# Building an antibody interface on a basic, partly greasy protein surface

## The target and the starting antibody

The target is a DUF6894 domain-containing protein from Methylobacterium, and the sequence shown may be only one domain of it. The binder is an antibody Fv, a heavy-chain and a light-chain variable domain. Residues are numbered sequentially along each chain.

Target sequence: MPTRLYRFHCTDGHDLVADLRGKRLPTVALVRMHAERVALKLMRGGGKLDWSAWQVDVYDATGRPVTSKPFTDLLR

Starting design: VH: EVQLVESGGGLVQPGGSLRLSCEASEITISDYQMNWVRQAPGKGLEWVSIIVDPDNIHYADSVKGRFTISRDNSKNTMYLQMNSLRAEDTAVYYCARENPFDAFDFWGQGTLVTVSS VL: QSVLTQPPSVSAAPGQKVTISCSGSSSNIGSEDVSWYQQLPGTAPKLLIYDNNKRASGIPDRFSGSKSGTSATLGITGLQTGDEADYYCGTQDKNTPEGVFGGGTKLTVL

Here is the predicted structure of the unmutated complex.
Amino acid sequence: MPTRLYRFHCTDGHDLVADLRGKRLPTVALVRMHAERVALKLMRGGGKLDWSAWQVDVYDATGRPVTSKPFTDLLR
Amino acid sequence: EVQLVESGGGLVQPGGSLRLSCEASEITISDYQMNWVRQAPGKGLEWVSIIVDPDNIHYADSVKGRFTISRDNSKNTMYLQMNSLRAEDTAVYYCARENPFDAFDFWGQGTLVTVSS
Amino acid sequence: QSVLTQPPSVSAAPGQKVTISCSGSSSNIGSEDVSWYQQLPGTAPKLLIYDNNKRASGIPDRFSGSKSGTSATLGITGLQTGDEADYYCGTQDKNTPEGVFGGGTKLTVL
């Protein structure tokens, strides 16, 4: 199945956690799932930071925005 | 069935060069993040390199500047060009396909590289 | 030199269960997902477990994986002599694009 390269950067508008590797994924569903996984992993590893202004910004290989997900959408 | 077949291993002197090939069947190699993993005799697995795309390539520190990963999509083949070889590069070299969960779900049989005087 | 620490060997009798541990750090196991590989003597590694606890295709349910904190565990129940192999944990590191492996554990079925 054809895949496309995506980058999953996390930011609060001031600080950036860049996706150093990128990831090839074949479907939008997997892109959305991976964005959620990236956000949850960062919150788990980041200790007691206030994540309320943070989001995952997903870009394609040409640097075009694909989707964005606020970390607050993932909090229970 | 998916197959990955490595070739190009052999005996080489220190400072020499060797090119390994990994030919894929039943998959299009450019659809996957492809990796080289090596295993020195009697030792564990060591990650060597990944090609995500031609402009998105990474190496273990131990091989940076000496090894070059590439692929030829028309031949459905990945390569590892190894230059300035050292005794510590002696290993079986595997190519491995990465799945969407960052795990290596298919491996080739390996090709042995021996670096010895 | 392995980034992830595994016991060098474990053993148990046929039919018993065994666990193999994999200890890492916050930048690898604590932040990334764990996979497990079986390497039978003279063969290439084979994926057993990915995404911490999911079995690869064709892997029987007597193999299981779990993760807690900076440690991961492979569990094998109903041991068979054919399970004698080396077992490796693997993961990524959040700070580098590198893959990392444990040093391997030799399982002996007595």

All structures and binding effects described here were calculated by computer; none was measured in a laboratory.

The site on the target is rich in positive charge. R21 sits in a loop, K23 and R24 in a strand, and R37, K41 and R44 in helices. Among them lie greasier residues: M1 and P2 in a loop, L5 and L25 in strands, and L30 and M33 in helices. In the starting model, acidic binder residues faced many of the basic ones. Heavy-chain D53 paired with R24, E98 with R21 and D102 with K23, while light-chain E32, D33 and D51 covered R37 and K41. Heavy-chain F101 lay against M33 and R37.

Each variant below changed one or two residues of the best design so far.

## CDR-H2 and CDR-H3 over R21, K23 and R24

The first variant joined two heavy-chain mutations, N56->W in CDR-H2 and D102->Q in CDR-H3. It was predicted to bind far worse and was set aside. N56 had hydrogen-bonded through its side chain to the backbone of the target's R21, and D102 had formed a salt bridge with K23. Neither new side chain was placed with confidence. Glutamine carries no charge to pair with lysine, and tryptophan is much bulkier than asparagine; either could have contributed to the loss.

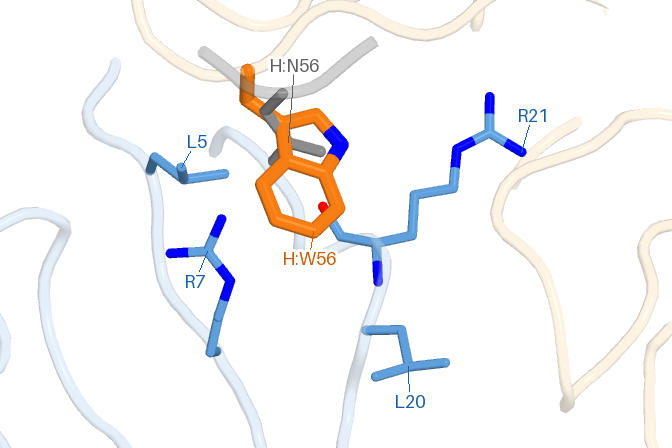
Heavy-chain N56->W, with target residues L5, R7, L20 and R21; the old side chain is gray, the new one orange and the target blue. These views use one predicted model apiece and draw its polar contacts as dashes; the text follows the consensus of the predictions, so the two can differ.

The next variant, heavy-chain D53->T in CDR-H2, was expected to hurt binding, and the starting design stayed in place. D53 had held a salt bridge with the target's R24. Threonine is neutral, so the likely reason is the loss of that charge pairing, although the model gave no reliable position for the new side chain.

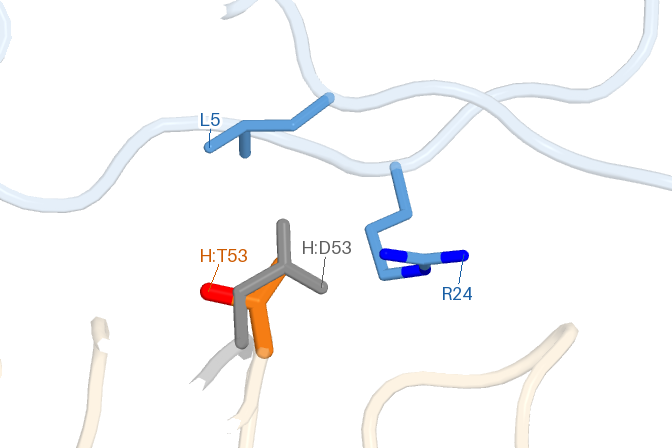
Heavy-chain D53->T, with target residues L5 and R24.

Two heavy-chain mutations came together in the following variant: D31->R in CDR-H1 and P100->D in CDR-H3. Predicted affinity decreased, and neither was kept. D31 had rested on the target's P2 and made a backbone hydrogen bond to T3; P100 had made a backbone hydrogen bond to K23. Both new residues were modelled without a dependable position. Arginine adds positive charge to an already basic neighborhood, which may have hurt, but the two effects cannot be separated.

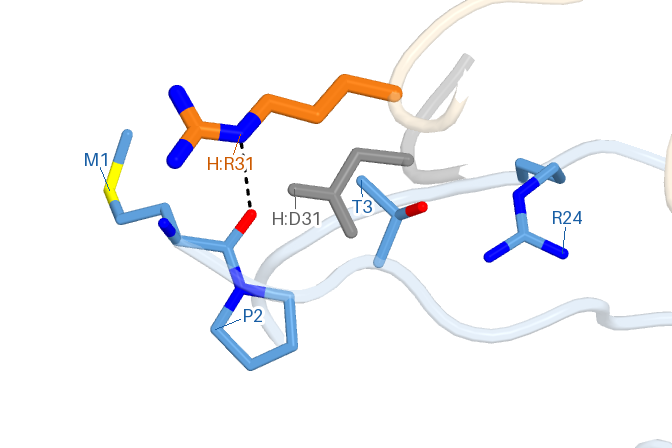
Heavy-chain D31->R, with target residues M1, P2, T3 and R24.

## CDR-L3 beside R21

Light-chain Q92->L, in CDR-L3, left predicted affinity about the same and was not carried forward. Q92 had hydrogen-bonded to the target's R21, whereas leucine lay against that same residue. A plausible reading is that the greasy contact roughly made up for the lost polar one.

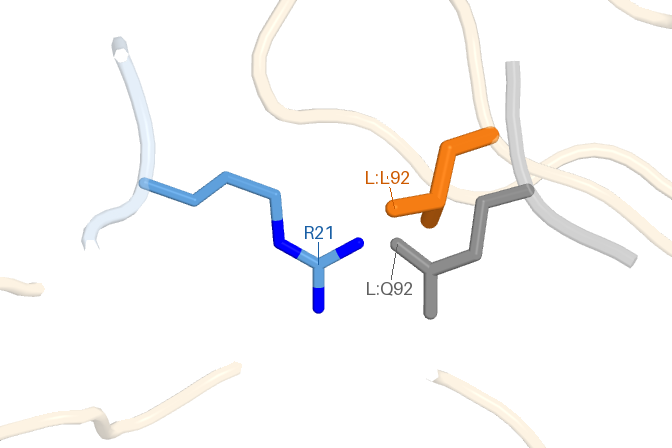
Light-chain Q92->L, with target residue R21.

## CDR-H1 against the R24 strand

Heavy-chain Q33->N, in CDR-H1, was predicted to bind worse, so it was dropped. Q33 had both lain against the target's R24 and hydrogen-bonded through its side chain to that residue's backbone. Asparagine has the same amide group on a shorter side chain, which may not have reached as well. Its modelled position was too uncertain to confirm this.

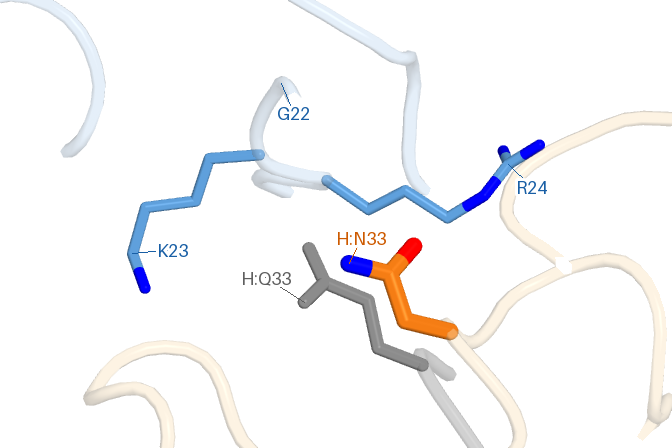
Heavy-chain Q33->N, with target residues G22, K23 and R24.

## CDR-H3 at the greasy patch

With heavy-chain P100->W, in CDR-H3, predicted affinity increased by a large margin, and this variant became the best design so far. P100 had offered only a backbone hydrogen bond to the target's K23. W100 kept that bond and added broad contact with T3, L25, P26 and L30, while heavy-chain D31 also came to rest on M1. A large aromatic side chain probably suits this mostly greasy patch.

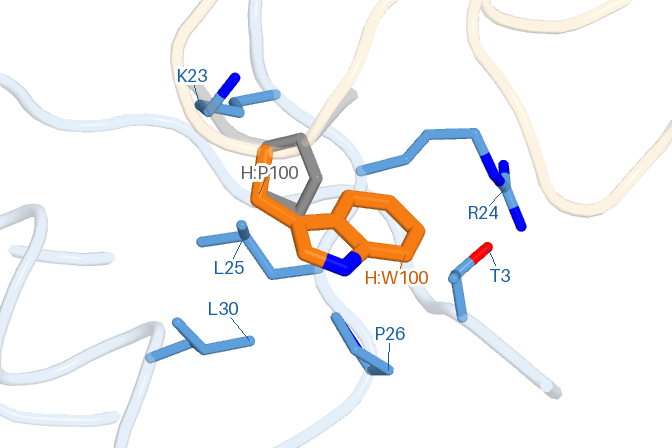
Heavy-chain P100->W, with target residues T3, K23, R24, L25, P26 and L30.

The same position then changed again, by heavy-chain W100->E. This variant was predicted to bind worse than the tryptophan design, which remained the best so far. The backbone hydrogen bond to the target's K23 survived, but the contacts with T3, L25, P26 and L30 disappeared, as did D31's contact with M1. A charged side chain is likely a poor substitute for an aromatic one against greasy neighbors.

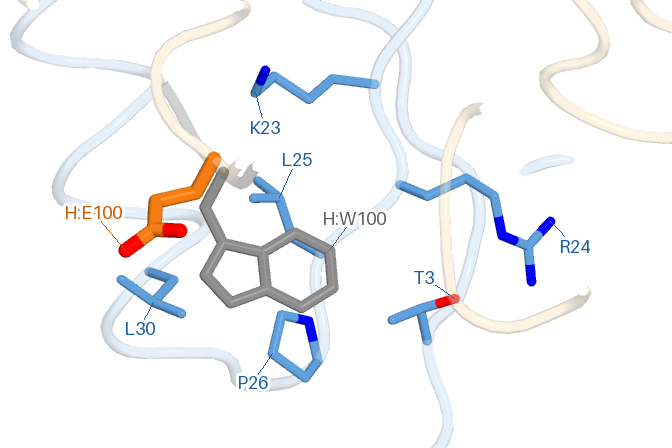
Heavy-chain W100->E, with target residues T3, K23, R24, L25, P26 and L30.

## CDR-H2 at R24, with CDR-L1 at G45

Another pair combined heavy-chain D53->K in CDR-H2 with light-chain G30->I in CDR-L1. It was expected to hurt binding, and neither mutation was retained. D53's salt bridge with the target's R24 gave way to a lysine lying against L5. On the light chain, I30 settled on G45, which G30 had only grazed. Placing a positive lysine near a positive arginine is a reasonable suspect, but this pair alone cannot assign the blame.

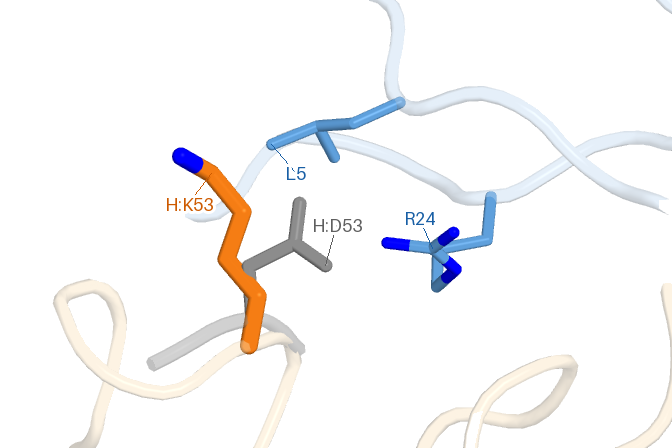
Heavy-chain D53->K, with target residues L5 and R24.

## The edge of CDR-H1

Heavy-chain S30->G, in CDR-H1, was predicted to bind about as well as the best design so far, which stayed unchanged. S30 had made a backbone hydrogen bond to the target's R24; G30 kept only a marginal contact there. Since the serine side chain had not been making the bond, losing it may have mattered little.

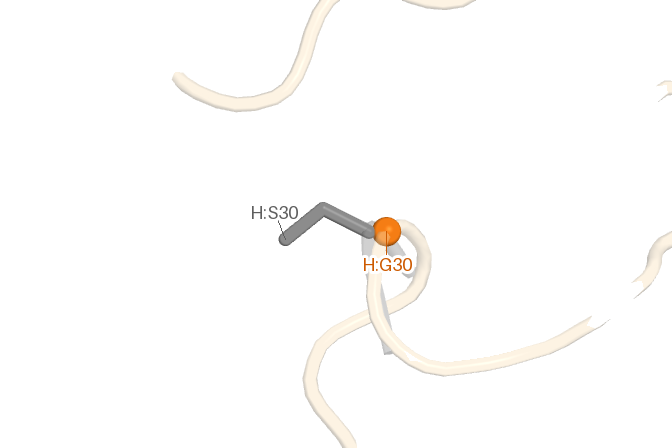
Heavy-chain S30->G, with no target residue close enough to be drawn.

Its neighbor two positions along gave heavy-chain Y32->Q, again with essentially no change in predicted affinity and nothing carried forward. Both the tyrosine and the glutamine touched the target's R24 only lightly. Elsewhere, heavy-chain V52 gained a backbone hydrogen bond to R24 while D31 lost its contact with M1. With so little direct contact at position 32, a small effect is unsurprising.

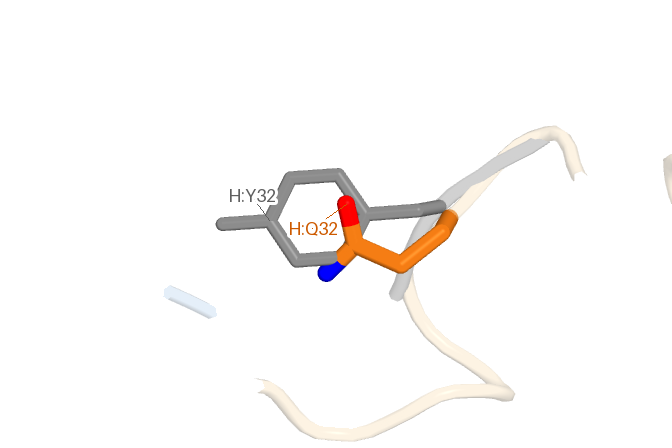
Heavy-chain Y32->Q, with no target residue close enough to be drawn.

## CDR-L3 and the charge on R21

Light-chain G99->D, in CDR-L3, also came out level with the best design so far and was not adopted. G99 had no steady contact with the target, while D99 formed a salt bridge with R21. The new pairing is sensible by charge, yet the modelled contacts do not show why it brought no predicted gain.

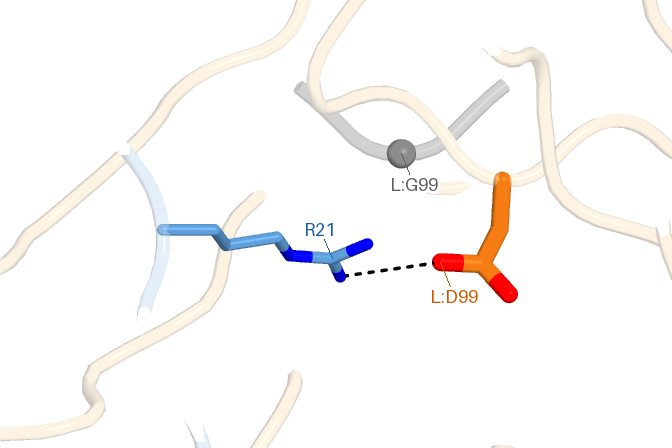
Light-chain G99->D, with target residue R21.

## CDR-H3 between R21 and the helix

The heavy-chain pair E98->K plus F101->Y, both in CDR-H3, was predicted to bind far worse and was rejected. E98 had formed a salt bridge with the target's R21, and F101 had lain against M33 and R37. Neither replacement had a trustworthy modelled position. Putting lysine where glutamate had faced an arginine swaps attraction for repulsion, a likely contributor, though the share due to F101->Y is unknown.

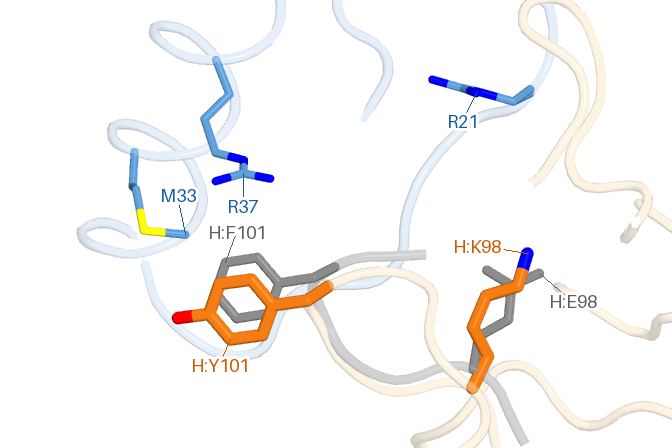
Heavy-chain F101->Y and E98->K, with target residues R21, M33 and R37.

## CDR-H2 at the R21 backbone

Heavy-chain N56->S, in CDR-H2, was predicted to bind better, and it joined W100 in the best design so far. Serine preserved the side-chain hydrogen bond to the backbone of the target's R21. Around it, heavy-chain D53 gained contact with L5, V52 lost its contact with R24, and the framework residue R71 came near R24, a pairing of like charges. These mixed changes do not clearly explain the gain; they show only that a smaller polar residue could keep the original bond.

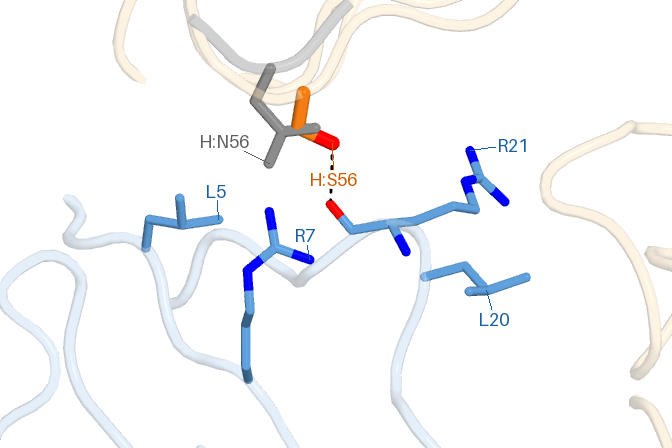
Heavy-chain N56->S, with target residues L5, R7, L20 and R21.

## CDR-L1 and CDR-L3 together

Two light-chain mutations seen before, each now in a new setting, were paired: G30->I in CDR-L1 plus G99->D in CDR-L3. Predicted affinity increased, and both were carried forward. I30 lay against the target's R44 and made a backbone hydrogen bond to it, while D99 formed its salt bridge with R21. Heavy-chain D102 also gained salt bridges with R37 and K41, and the backbone hydrogen bond to K23 passed from W100 to N99. G99->D alone had made no difference in an earlier background, but G30->I was never tested alone, so the gain belongs to the pair.

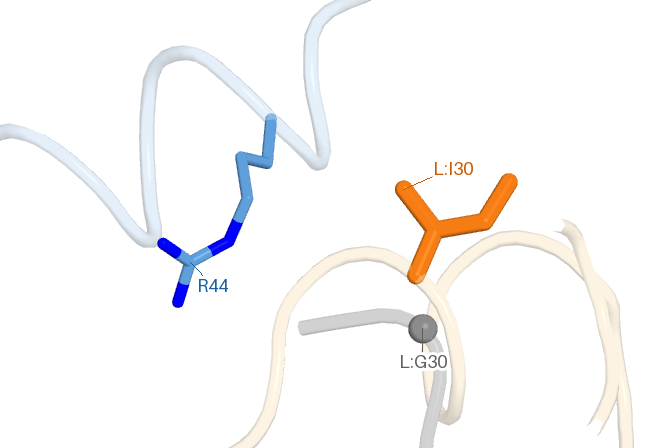
Light-chain G30->I, with target residue R44.

## CDR-H1 and CDR-H3 around K23

Heavy-chain Q33->E in CDR-H1 and W100->Y in CDR-H3 were then combined. The variant was predicted to bind about equally well, and the best design so far was left as it was. E33 retained the contacts of Q33 with the target's K23 and R24 and added a salt bridge with K23. Y100 still covered L25, P26 and L30 but gave up T3. The added charge pairing may have offset the smaller aromatic surface, although the pair does not reveal either effect separately.

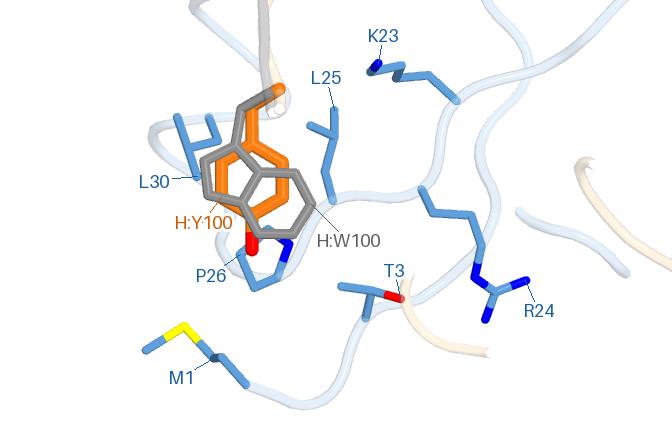
Heavy-chain W100->Y, with target residues M1, T3, K23, R24, L25, P26 and L30.

Heavy-chain Q33->Y, in CDR-H1, was predicted to bind far worse and was discarded. Q33 had lain against the target's K23 and R24 and hydrogen-bonded through its side chain to the backbone of R24. Tyrosine was not placed confidently. Its bulky ring may fit poorly where glutamine had sat.

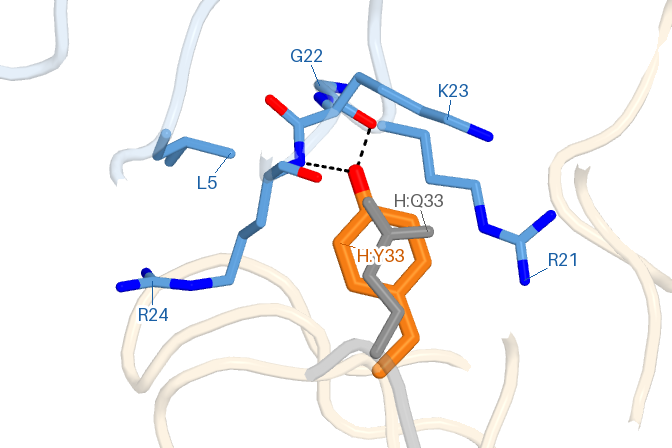
Heavy-chain Q33->Y, with target residues L5, R21, G22, K23 and R24.

## The whole interface

The best design overall carried heavy-chain P100->W and N56->S plus light-chain G30->I and G99->D. It was predicted to bind far better than the starting design; whether it truly binds is unknown.

Final design: VH: EVQLVESGGGLVQPGGSLRLSCEASEITISDYQMNWVRQAPGKGLEWVSIIVDPDSIHYADSVKGRFTISRDNSKNTMYLQMNSLRAEDTAVYYCARENWFDAFDFWGQGTLVTVSS VL: QSVLTQPPSVSAAPGQKVTISCSGSSSNIISEDVSWYQQLPGTAPKLLIYDNNKRASGIPDRFSGSKSGTSATLGITGLQTGDEADYYCGTQDKNTPEDVFGGGTKLTVL

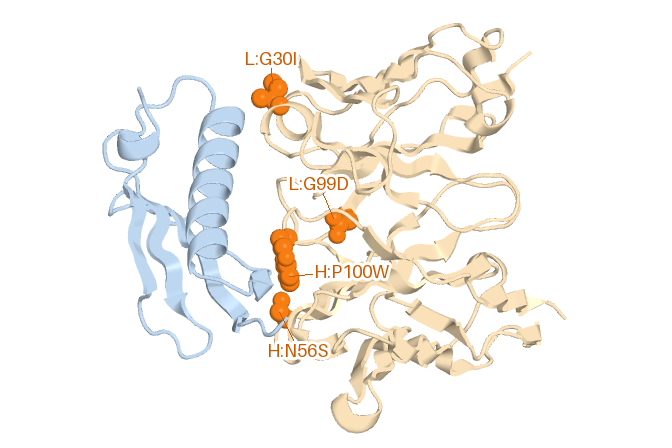
The whole final complex, with the target pale blue, the binder pale orange and the side chains that differ from the start shown as orange spheres.

## What this target wants from a binder

The predictions favor a large aromatic side chain at heavy-chain position 100, over the target's T3, L25, P26 and L30. Tryptophan brought the largest gain and glutamate lost ground; tyrosine held level, but only alongside Q33->E.

They also favor acidic residues facing the basic ones. At heavy-chain position 53, aspartate opposite R24 did better than threonine, and lysine fared poorly in a pair. Heavy-chain E98 and D102 appear valuable opposite R21 and K23, though both were tested only in pairs. Light-chain E32, D33 and D51 make similar modelled contacts with R37 and K41, but were never varied.

Heavy-chain position 33 favors a polar side chain of glutamine's length: asparagine and tyrosine both lost predicted affinity, while glutamate was tolerated in its pair. At position 56, small and polar serine is preferred; tryptophan appeared only in a losing pair. On the light chain, isoleucine at 30 and aspartate at 99 are favored together, with their separate shares unsettled.

Heavy-chain positions 30 and 32 and light-chain position 92 tolerated the single changes tried, so they seem less critical. The main things to avoid are added positive charge facing R21 or R24, a charged residue in place of the aromatic at position 100, and bulk at position 33.